# Reading the interface of a minibinder for arsenite methyltransferase

The surface this binder covers on arsenite methyltransferase from Pseudodesulfovibrio combines helices and loops, with exposed hydrophobic side chains lying among polar and positively charged ones. The 91-residue minibinder meets it with two helices. All structures and outcomes here are computed, with nothing measured in a lab.

Target sequence: MNSTDTSREIHVMSWRKQWTLNNPVRGMLQSPNKMFGHLVEPGMQVVDTGCGTGFFSLALARMVGRTGTVTAVDLQAEALEVLQDKARQAGLNHIIKTRHCEAHDIGDLPKADFALAAYMVHEVPDVTRYFERMAACVKQHCLMVVVEPKFHVSTADFQKEIDVAIKAGFELEALPAIFMSRAAVLTKN

Starting binder: HPTPEQEAKLKKLEKIMIAVYFMIKEISIIMHIVVALELMDDLKKAGGSKKGTKAAFKAFKEKSAEKDQQFKESVQQLKDIYPEQRAKILQ

Backbone model:
Amino acid sequence: MNSTDTSREIHVMSWRKQWTLNNPVRGMLQSPNKMFGHLVEPGMQVVDTGCGTGFFSLALARMVGRTGTVTAVDLQAEALEVLQDKARQAGLNHIIKTRHCEAHDIGDLPKADFALAAYMVHEVPDVTRYFERMAACVKQHCLMVVVEPKFHVSTADFQKEIDVAIKAGFELEALPAIFMSRAAVLTKN
Amino acid sequence: HPTPEQEAKLKKLEKIMIAVYFMIKEISIIMHIVVALELMDDLKKAGGSKKGTKAAFKAFKEKSAEKDQQFKESVQQLKDIYPEQRAKILQ
Repeated sequence: MNSTDTSREIHVMSWRKQWTLNNPVRGMLQSPNKMFGHLVEPGMQVVDTGCGTGFFSLALARMVGRTGTVTAVDLQAEALEVLQDKARQAGLNHIIKTRHCEAHDIGDLPKADFALAAYMVHEVPDVTRYFERMAACVKQHCLMVVVEPKFHVSTADFQKEIDVAIKAGFELEALPAIFMSRAAVLTKN
Repeated sequence: HPTPEQEAKLKKLEKIMIAVYFMIKEISIIMHIVVALELMDDLKKAGGSKKGTKAAFKAFKEKSAEKDQQFKESVQQLKDIYPEQRAKILQ
């Protein structure tokens, strides 16, 4: 085991922890309404893969409203418990449906009008399988947004993720600018 | 003429901008250290070969330039956010 791999793991863990601890500041830097508000409508069925403690899931739930749903998927049961508590306190628990998944497979997901993969694709062991699952989940002509950390995921590695998504049946629509991130808007063919 | 409440919010905003700048700088420093460690590992794998050594330094230079560009872009994004946030406070 070399020191470079250990250093990268520690840095990534620290970066994720910093963002989680500063949710109000994160909302100022990465406004979910500016990122997704023009793409998400009331009543949509939305999937949030790698949702963590729910920074984006809570925002998406406010956007889709009482007639929509947010399926929030994560491999960490403890993060989902935190999300469930936050959703209940905000009155969003009837909109947000949490799902625990395995590290190697997110499983069968409900059909989605919109999907988000925020800061998680680079951690997926089989990116091809992941995007095949997402292609089966996202409805035809509907959008998926992929977001990755700018410092951790290079331009070349992000392009490789996009290429896998294209092979799975997506088309690249846009590369929006998001704070300290690389982002792609994908359309399901 | 900002109100005392608006002035307090502006002062808090300035403190947040400084803290985020130093967070960006810290991440950039750590990533340059990681790139340097990757060079050392690549040189060990090259075992003194001319081809392997040349490839290792090429990768190092490219990765270092990318980290510099990522820092510049992130600082510019932070600079772009400040006037939007300031305007919201003064609204």

At the start, binder helix 1 lays hydrophobic side chains against target Met28, Leu29, Phe151 and Met180. Helix 2 adds salt bridges to target Lys34, Lys150 and Arg182. Each mutant is made from, and compared with, the baseline, meaning the best design so far. Residues belong to the binder unless marked as the target's.

## Mutant 1

If we change Glu38 to Trp and Glu84 to Gln, do we lose predicted affinity?

Yes, it falls sharply, and the starting design remains the baseline. Glu38 has no steady contact, while Glu84 forms a salt bridge with target Lys34. Neutralizing that charge may be costly, but the mutant has no reliable pose to check.

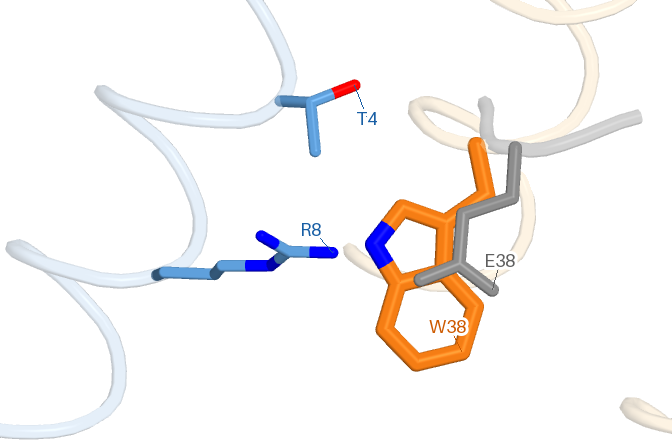
Glu38 to Trp near target Thr4 and Arg8, with the old side chain gray, the new one orange and target residues blue. Throughout, dashed lines are the polar contacts of just the one model drawn; the description keeps to bonds found in a majority of the models.

## Mutant 2

How does predicted affinity respond to Ile16 to Phe, Met31 to Gln and Ile81 to Trp?

It drops steeply. In the baseline, Ile16 rests on target Val25 and Met28, Met31 on target His11 and Phe151, and Ile81 on target Leu29 and Phe179. Added bulk or polarity could spoil these fits, though the new contacts are uncertain.

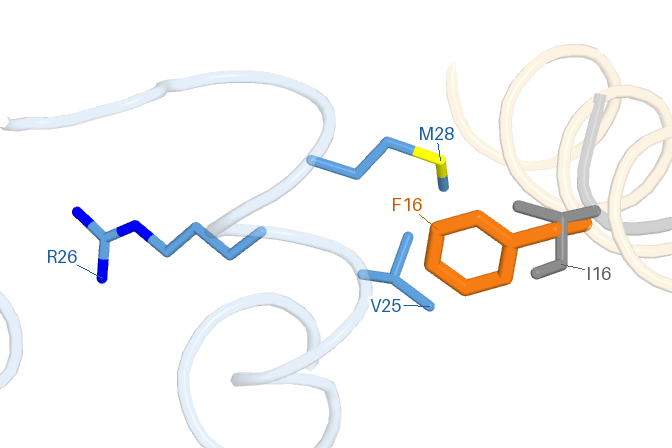
Ile16 to Phe, overlaid on the baseline pose, with target Val25, Arg26 and Met28.

## Mutant 3

Would Leu37 to Arg, Asp41 to Ala and Phe71 to Asn hurt the binder's modelled grip?

Yes, they are predicted to weaken it greatly. Leu37 originally lies against target Ser7, while Asp41 and Phe71 only graze target Asn2 and Phe151, respectively. Such light contacts hardly explain the loss, and the mutant cannot be placed with confidence.

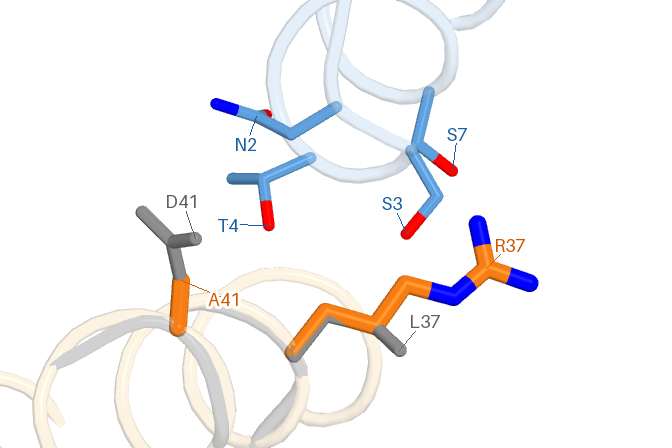
Leu37 to Arg and Asp41 to Ala, overlaid on the baseline pose, with target Asn2 and Ser7.

## Mutant 4

If we change Val34 to Ile and Glu38 to Ser, is predicted affinity lost?

Yes, it falls. Val34 just brushes target Ser7, whereas the larger Ile34 reaches target Ile10 and His11. Position 38 has no lasting contact in either form, so the contacts leave the decline unexplained.

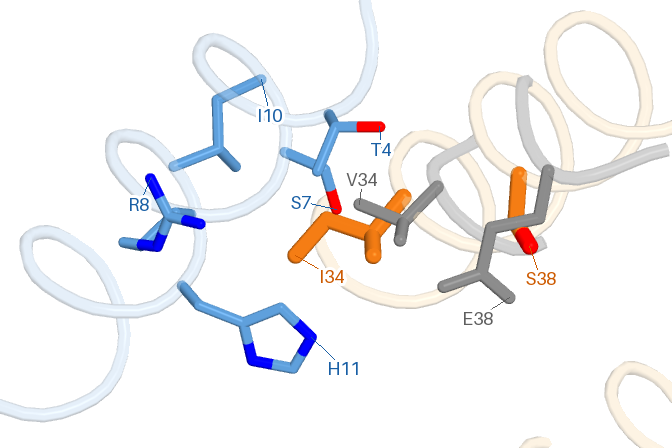
Val34 to Ile and Glu38 to Ser near target Ser7, Ile10 and His11.

## Mutant 5

What happens to predicted affinity with Ile24 to Tyr and Glu38 to Gln?

It falls a long way, and no dependable pose emerges. In the baseline, Ile24 sits against target Met180, and Glu38 has no steady partner. This hydrophobic spot may prefer isoleucine's shape, although neither mutation is tested alone.

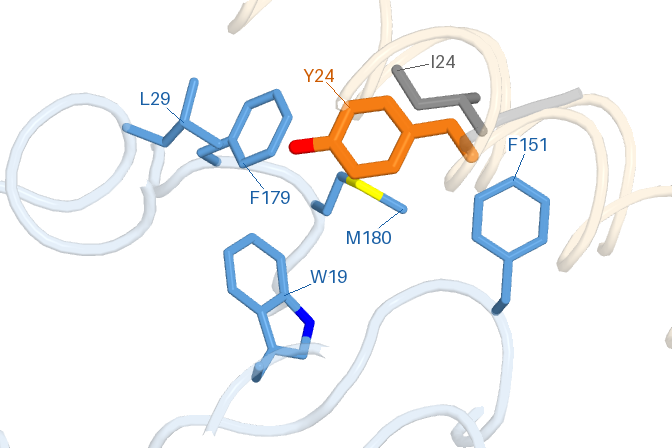
Ile24 to Tyr, overlaid on the baseline pose, with target Phe151, Phe179 and Met180.

## Mutant 6

Would Glu66 to Asn with Phe71 to Glu loosen the predicted hold on the target?

Yes, severely, leaving the binder's placement uncertain. Neutral asparagine cannot reproduce the salt bridge from Glu66 to target Arg182. Glutamate also puts a charge where Phe71 skims the ring of target Phe151, and either change could contribute.

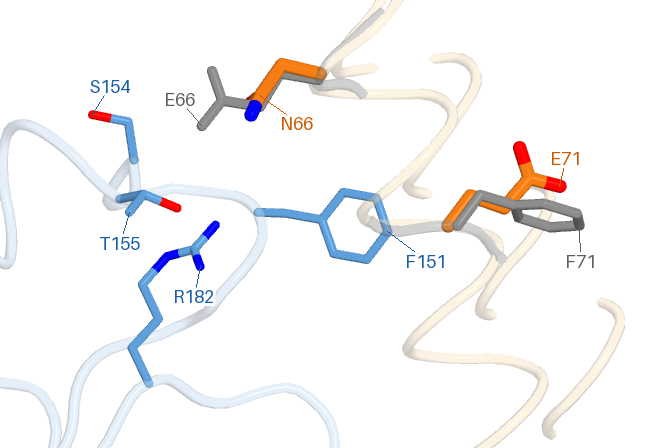
Glu66 to Asn and Phe71 to Glu, overlaid on the baseline pose, with target Phe151 and Arg182.

## Mutant 7

Do we lose predicted affinity by changing Ile24 to Leu, Leu37 to Ala and Ile81 to Leu?

Yes, a great deal. The original side chains meet target Met180, Ser7, and the Leu29 and Phe179 pair, respectively. The replacements are all nonpolar, which suggests that size and branching matter, but there is no trustworthy pose to confirm it.

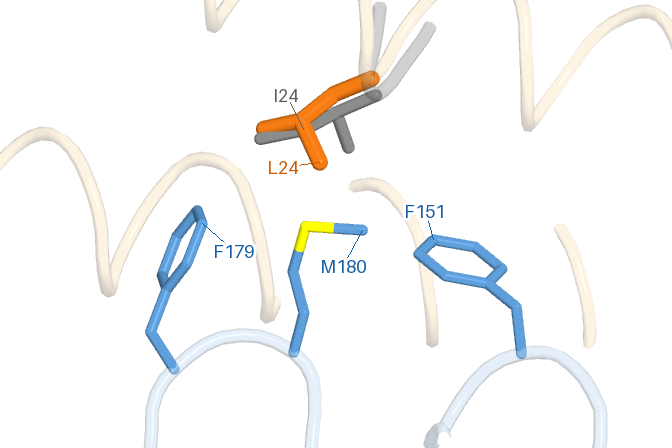
Ile24 to Leu beside target Phe151, Phe179 and Met180.

## Mutant 8

How does predicted affinity change with Met23 to Glu, Glu38 to Asp and Gln77 to Asn?

It plunges, and the new interface is unresolved. In the baseline, Glu38 lacks a steady contact, Met23 touches target Met180, and Gln77 hydrogen-bonds to the backbone of target Ile178 and Met180. A charge may suit position 23 poorly, and the shorter Asn77 may not reach that backbone.

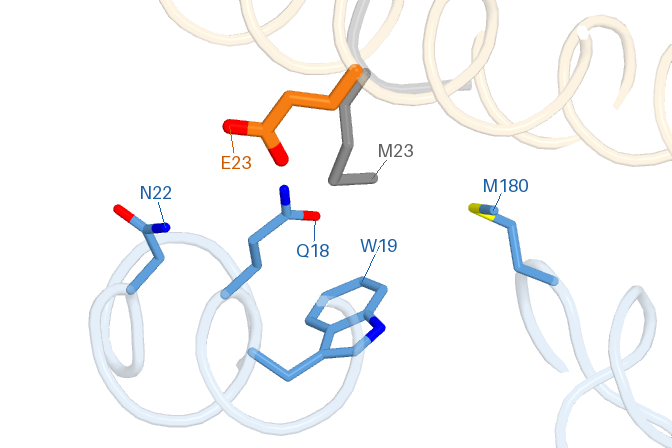
Met23 to Glu, overlaid on the baseline pose, with target Gln18 and Met180.

## Mutant 9

Would Ile27 to Trp with Glu66 to His hurt the computed grip?

Yes, binding is expected to be far weaker, with no convincing pose. Tryptophan may crowd the place where Ile27 meets target Phe151, and histidine lacks the negative charge that pairs Glu66 with target Arg182.

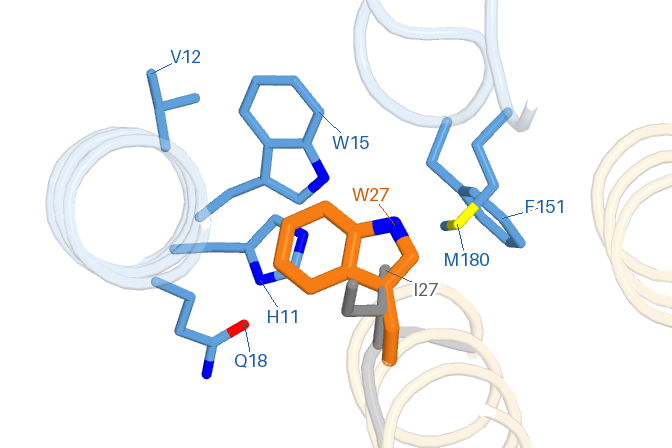
Ile27 to Trp, overlaid on the baseline pose, with target Trp15, Gln18 and Phe151.

## Mutant 10

If we change Ile30 to Asp and Lys67 to Leu, do we lose predicted affinity?

No, we gain it, and both mutations enter the baseline. Ile30 has no stable contact, but Asp30 lies against target Ile10 and Ser14 and forms a salt bridge with target Lys17. Leu67 gives up the hydrogen bond from Lys67 to the backbone of target Phe151 and only grazes that residue. Elsewhere, Leu37 gains contact with target Thr6, and Glu66 hydrogen-bonds to target Thr155. Either mutation could be responsible.

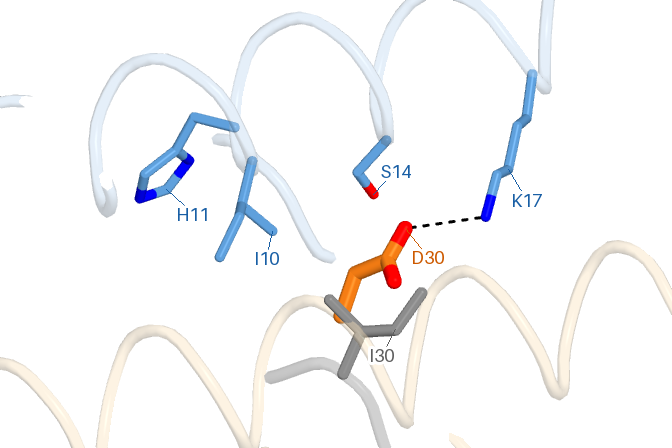
Ile30 to Asp beside target Ile10, Ser14 and Lys17.

## Mutant 11

What do Ile27 to Thr and Leu67 to Lys do to predicted affinity?

They lower it sharply. Ile27 in this baseline contacts target Lys17, Gln18 and Phe151, and threonine offers less nonpolar surface. Restoring Lys67 near target Phe151 undoes a mutation from the last gain. With the pose uncertain, the cause stays open.

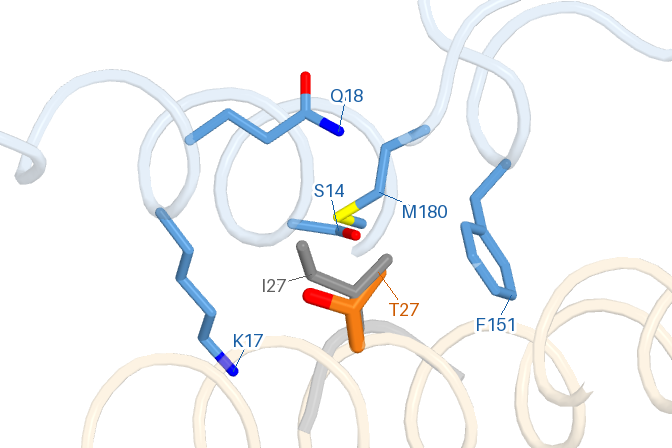
Ile27 to Thr, overlaid on the baseline pose, with target Lys17, Gln18 and Phe151.

## Mutant 12

Would Ile27 to Thr, Ser28 to Tyr and Glu73 to Asp weaken the modelled grip?

Yes, drastically, and the mutant finds no reliable placement. Ile27 and Ser28 both touch target Phe151 in the baseline, while Glu73 pairs with target Lys150. Aspartate keeps the charge but may be too short for that salt bridge.

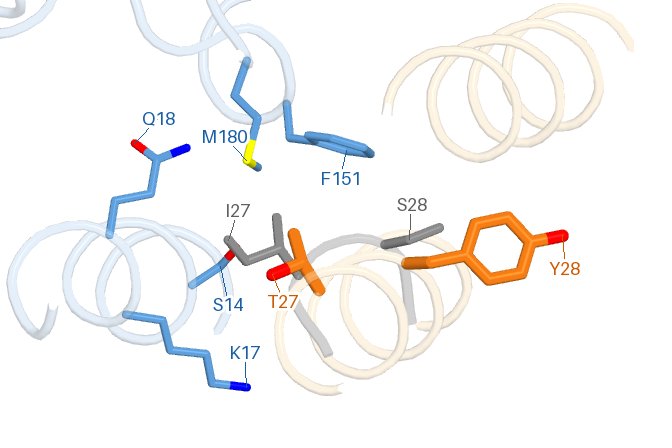
Ile27 to Thr and Ser28 to Tyr, overlaid on the baseline pose, with target Phe151 and Met180.

## Mutant 13

If we change Ile27 to Thr, Ser28 to Tyr and Gln70 to Asp, does predicted affinity suffer?

No, it rises, and all three mutations join the baseline. Thr27 trades target Lys17 and Gln18 for target Met180, and both it and Tyr28 lie against target Phe151. Asp70 keeps the glutamine's contacts with target Lys150 and Phe151 and adds a salt bridge to target Arg182.

Mutant 12 shares the first two mutations, so the difference lies in gaining Asp70, keeping Glu73, or both.

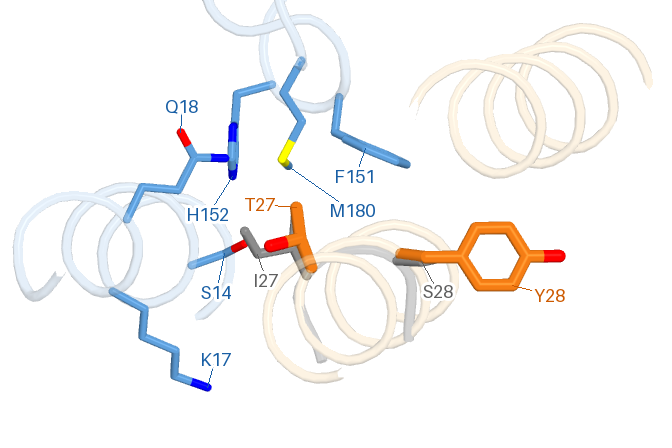
Ile27 to Thr and Ser28 to Tyr near target Phe151, His152 and Met180.

## Mutant 14

How does predicted affinity respond to Glu26 to Ser and Asp30 to Ile?

It holds about steady, and the baseline is unchanged. Both salt bridges to target Lys17 disappear: Ser26 has no steady contact, and Ile30 merely brushes target Ile10 and Ser14. These bridges seem dispensable here, perhaps because water competes for exposed charges, though a gained contact between Met17 and target Met28 may compensate.

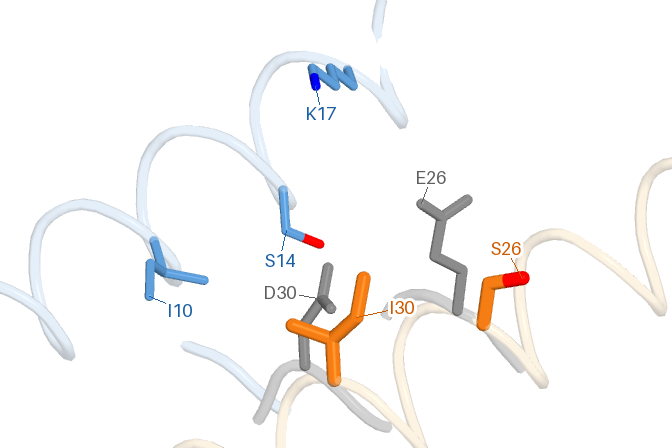
Asp30 to Ile and Glu26 to Ser near target Ile10, Ser14 and Lys17.

## Mutant 15

Would Ile24 to Phe with Ser74 to Met hurt the predicted grip?

Yes, it weakens. Phe24 keeps the isoleucine's contacts with target Phe151, Phe179 and Met180 and adds target Gln18. Met74 settles against target Met180, which Ser74 only skims. However, Val20 loses target Phe179, Met23 loses target Met180, and Gln77 loses its hydrogen bond to the backbone of target Ile178. The extra bulk may displace these neighbors.

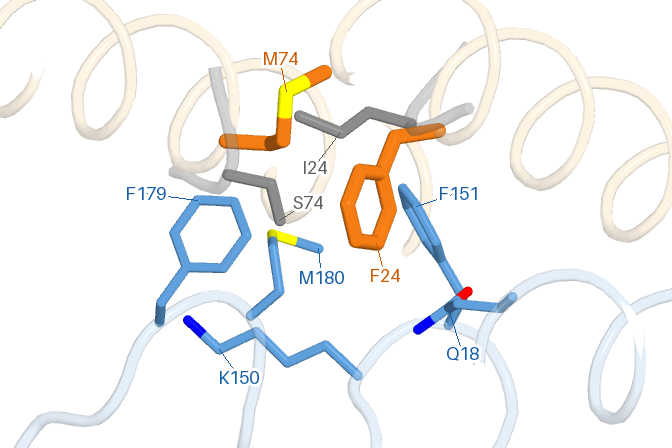
Ile24 to Phe and Ser74 to Met near target Gln18, Phe151, Phe179 and Met180.

## Mutant 16

Do Asp30 to Trp and Met31 to Glu cost us predicted affinity?

Yes, it falls. Trp30 still meets target Ile10 and Ser14 but loses the bridge to target Lys17, a loss tolerated in mutant 14. Met31 nestles against target His11, Phe151 and His152, whereas Glu31 packs only against the phenylalanine and hydrogen-bonds to target His11 and Ser14. Those bonds may not repay the cost of partly burying a charge, although tryptophan's bulk could also matter.

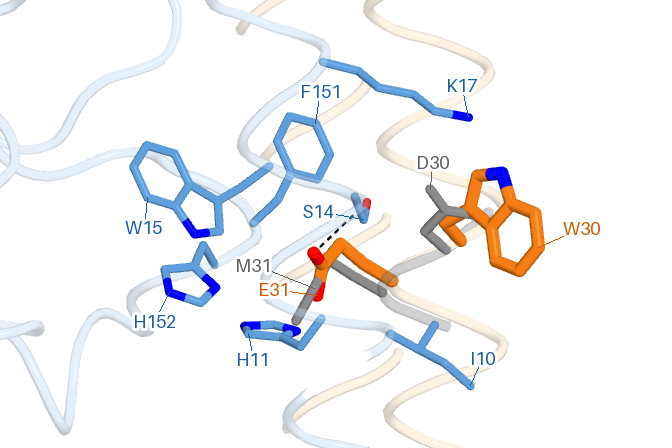
Met31 to Glu and Asp30 to Trp near target His11, Ser14, Lys17 and Phe151.

## Mutant 17

What change in predicted affinity follows from Ile24 to Trp and Asp70 to Gln?

It falls steeply, with no credible pose. Tryptophan may fit poorly where Ile24 sits among target Phe151, Phe179 and Met180, and glutamine cannot keep the salt bridge from Asp70 to target Arg182.

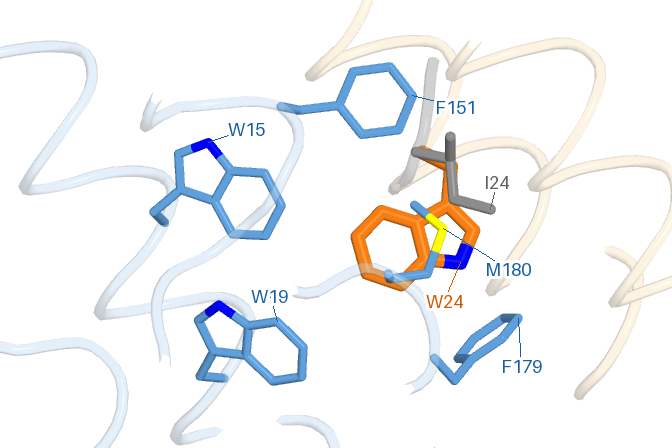
Ile24 to Trp beside target Trp19, Phe151, Phe179 and Met180.

## The best design and what the target wants

Mutant 13 is the best design, with predicted binding far better than at the start. It carries Ile27 to Thr, Ser28 to Tyr, Ile30 to Asp, Lys67 to Leu and Gln70 to Asp.

Final binder: HPTPEQEAKLKKLEKIMIAVYFMIKETYIDMHIVVALELMDDLKKAGGSKKGTKAAFKAFKEKSAELDQDFKESVQQLKDIYPEQRAKILQ

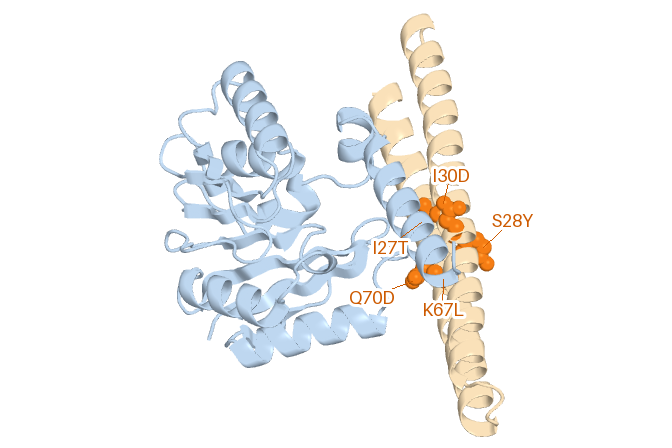
The final complex, with the target pale blue, the binder pale orange and side chains that differ from the start as orange spheres.

Because every mutant combines mutations, preferences at single positions are inferences. The predictions favor a closely fitted hydrophobic center, with Val20, Met23, Ile24 and Met31 covering target Phe151, Phe179 and Met180, and with small Thr27 and aromatic Tyr28 and Phe71 alongside. Aliphatic Leu13, Ile16 and Ile81 extend this cover over target Val25, Met28 and Leu29.

Around that center, they favor acidic side chains of suitable reach: Glu66 and Asp70 for target Arg182, Glu73 for target Lys150, and Glu84 for target Lys34. Gln77 supplies an amide for the target's loop backbone, while the acids facing target Lys17 appear optional.

The predictions argue against replacing Ile24, even with leucine, against putting charges at positions 23, 31 or 71, and against shortening or neutralizing the polar partners that helix 2 offers in this design.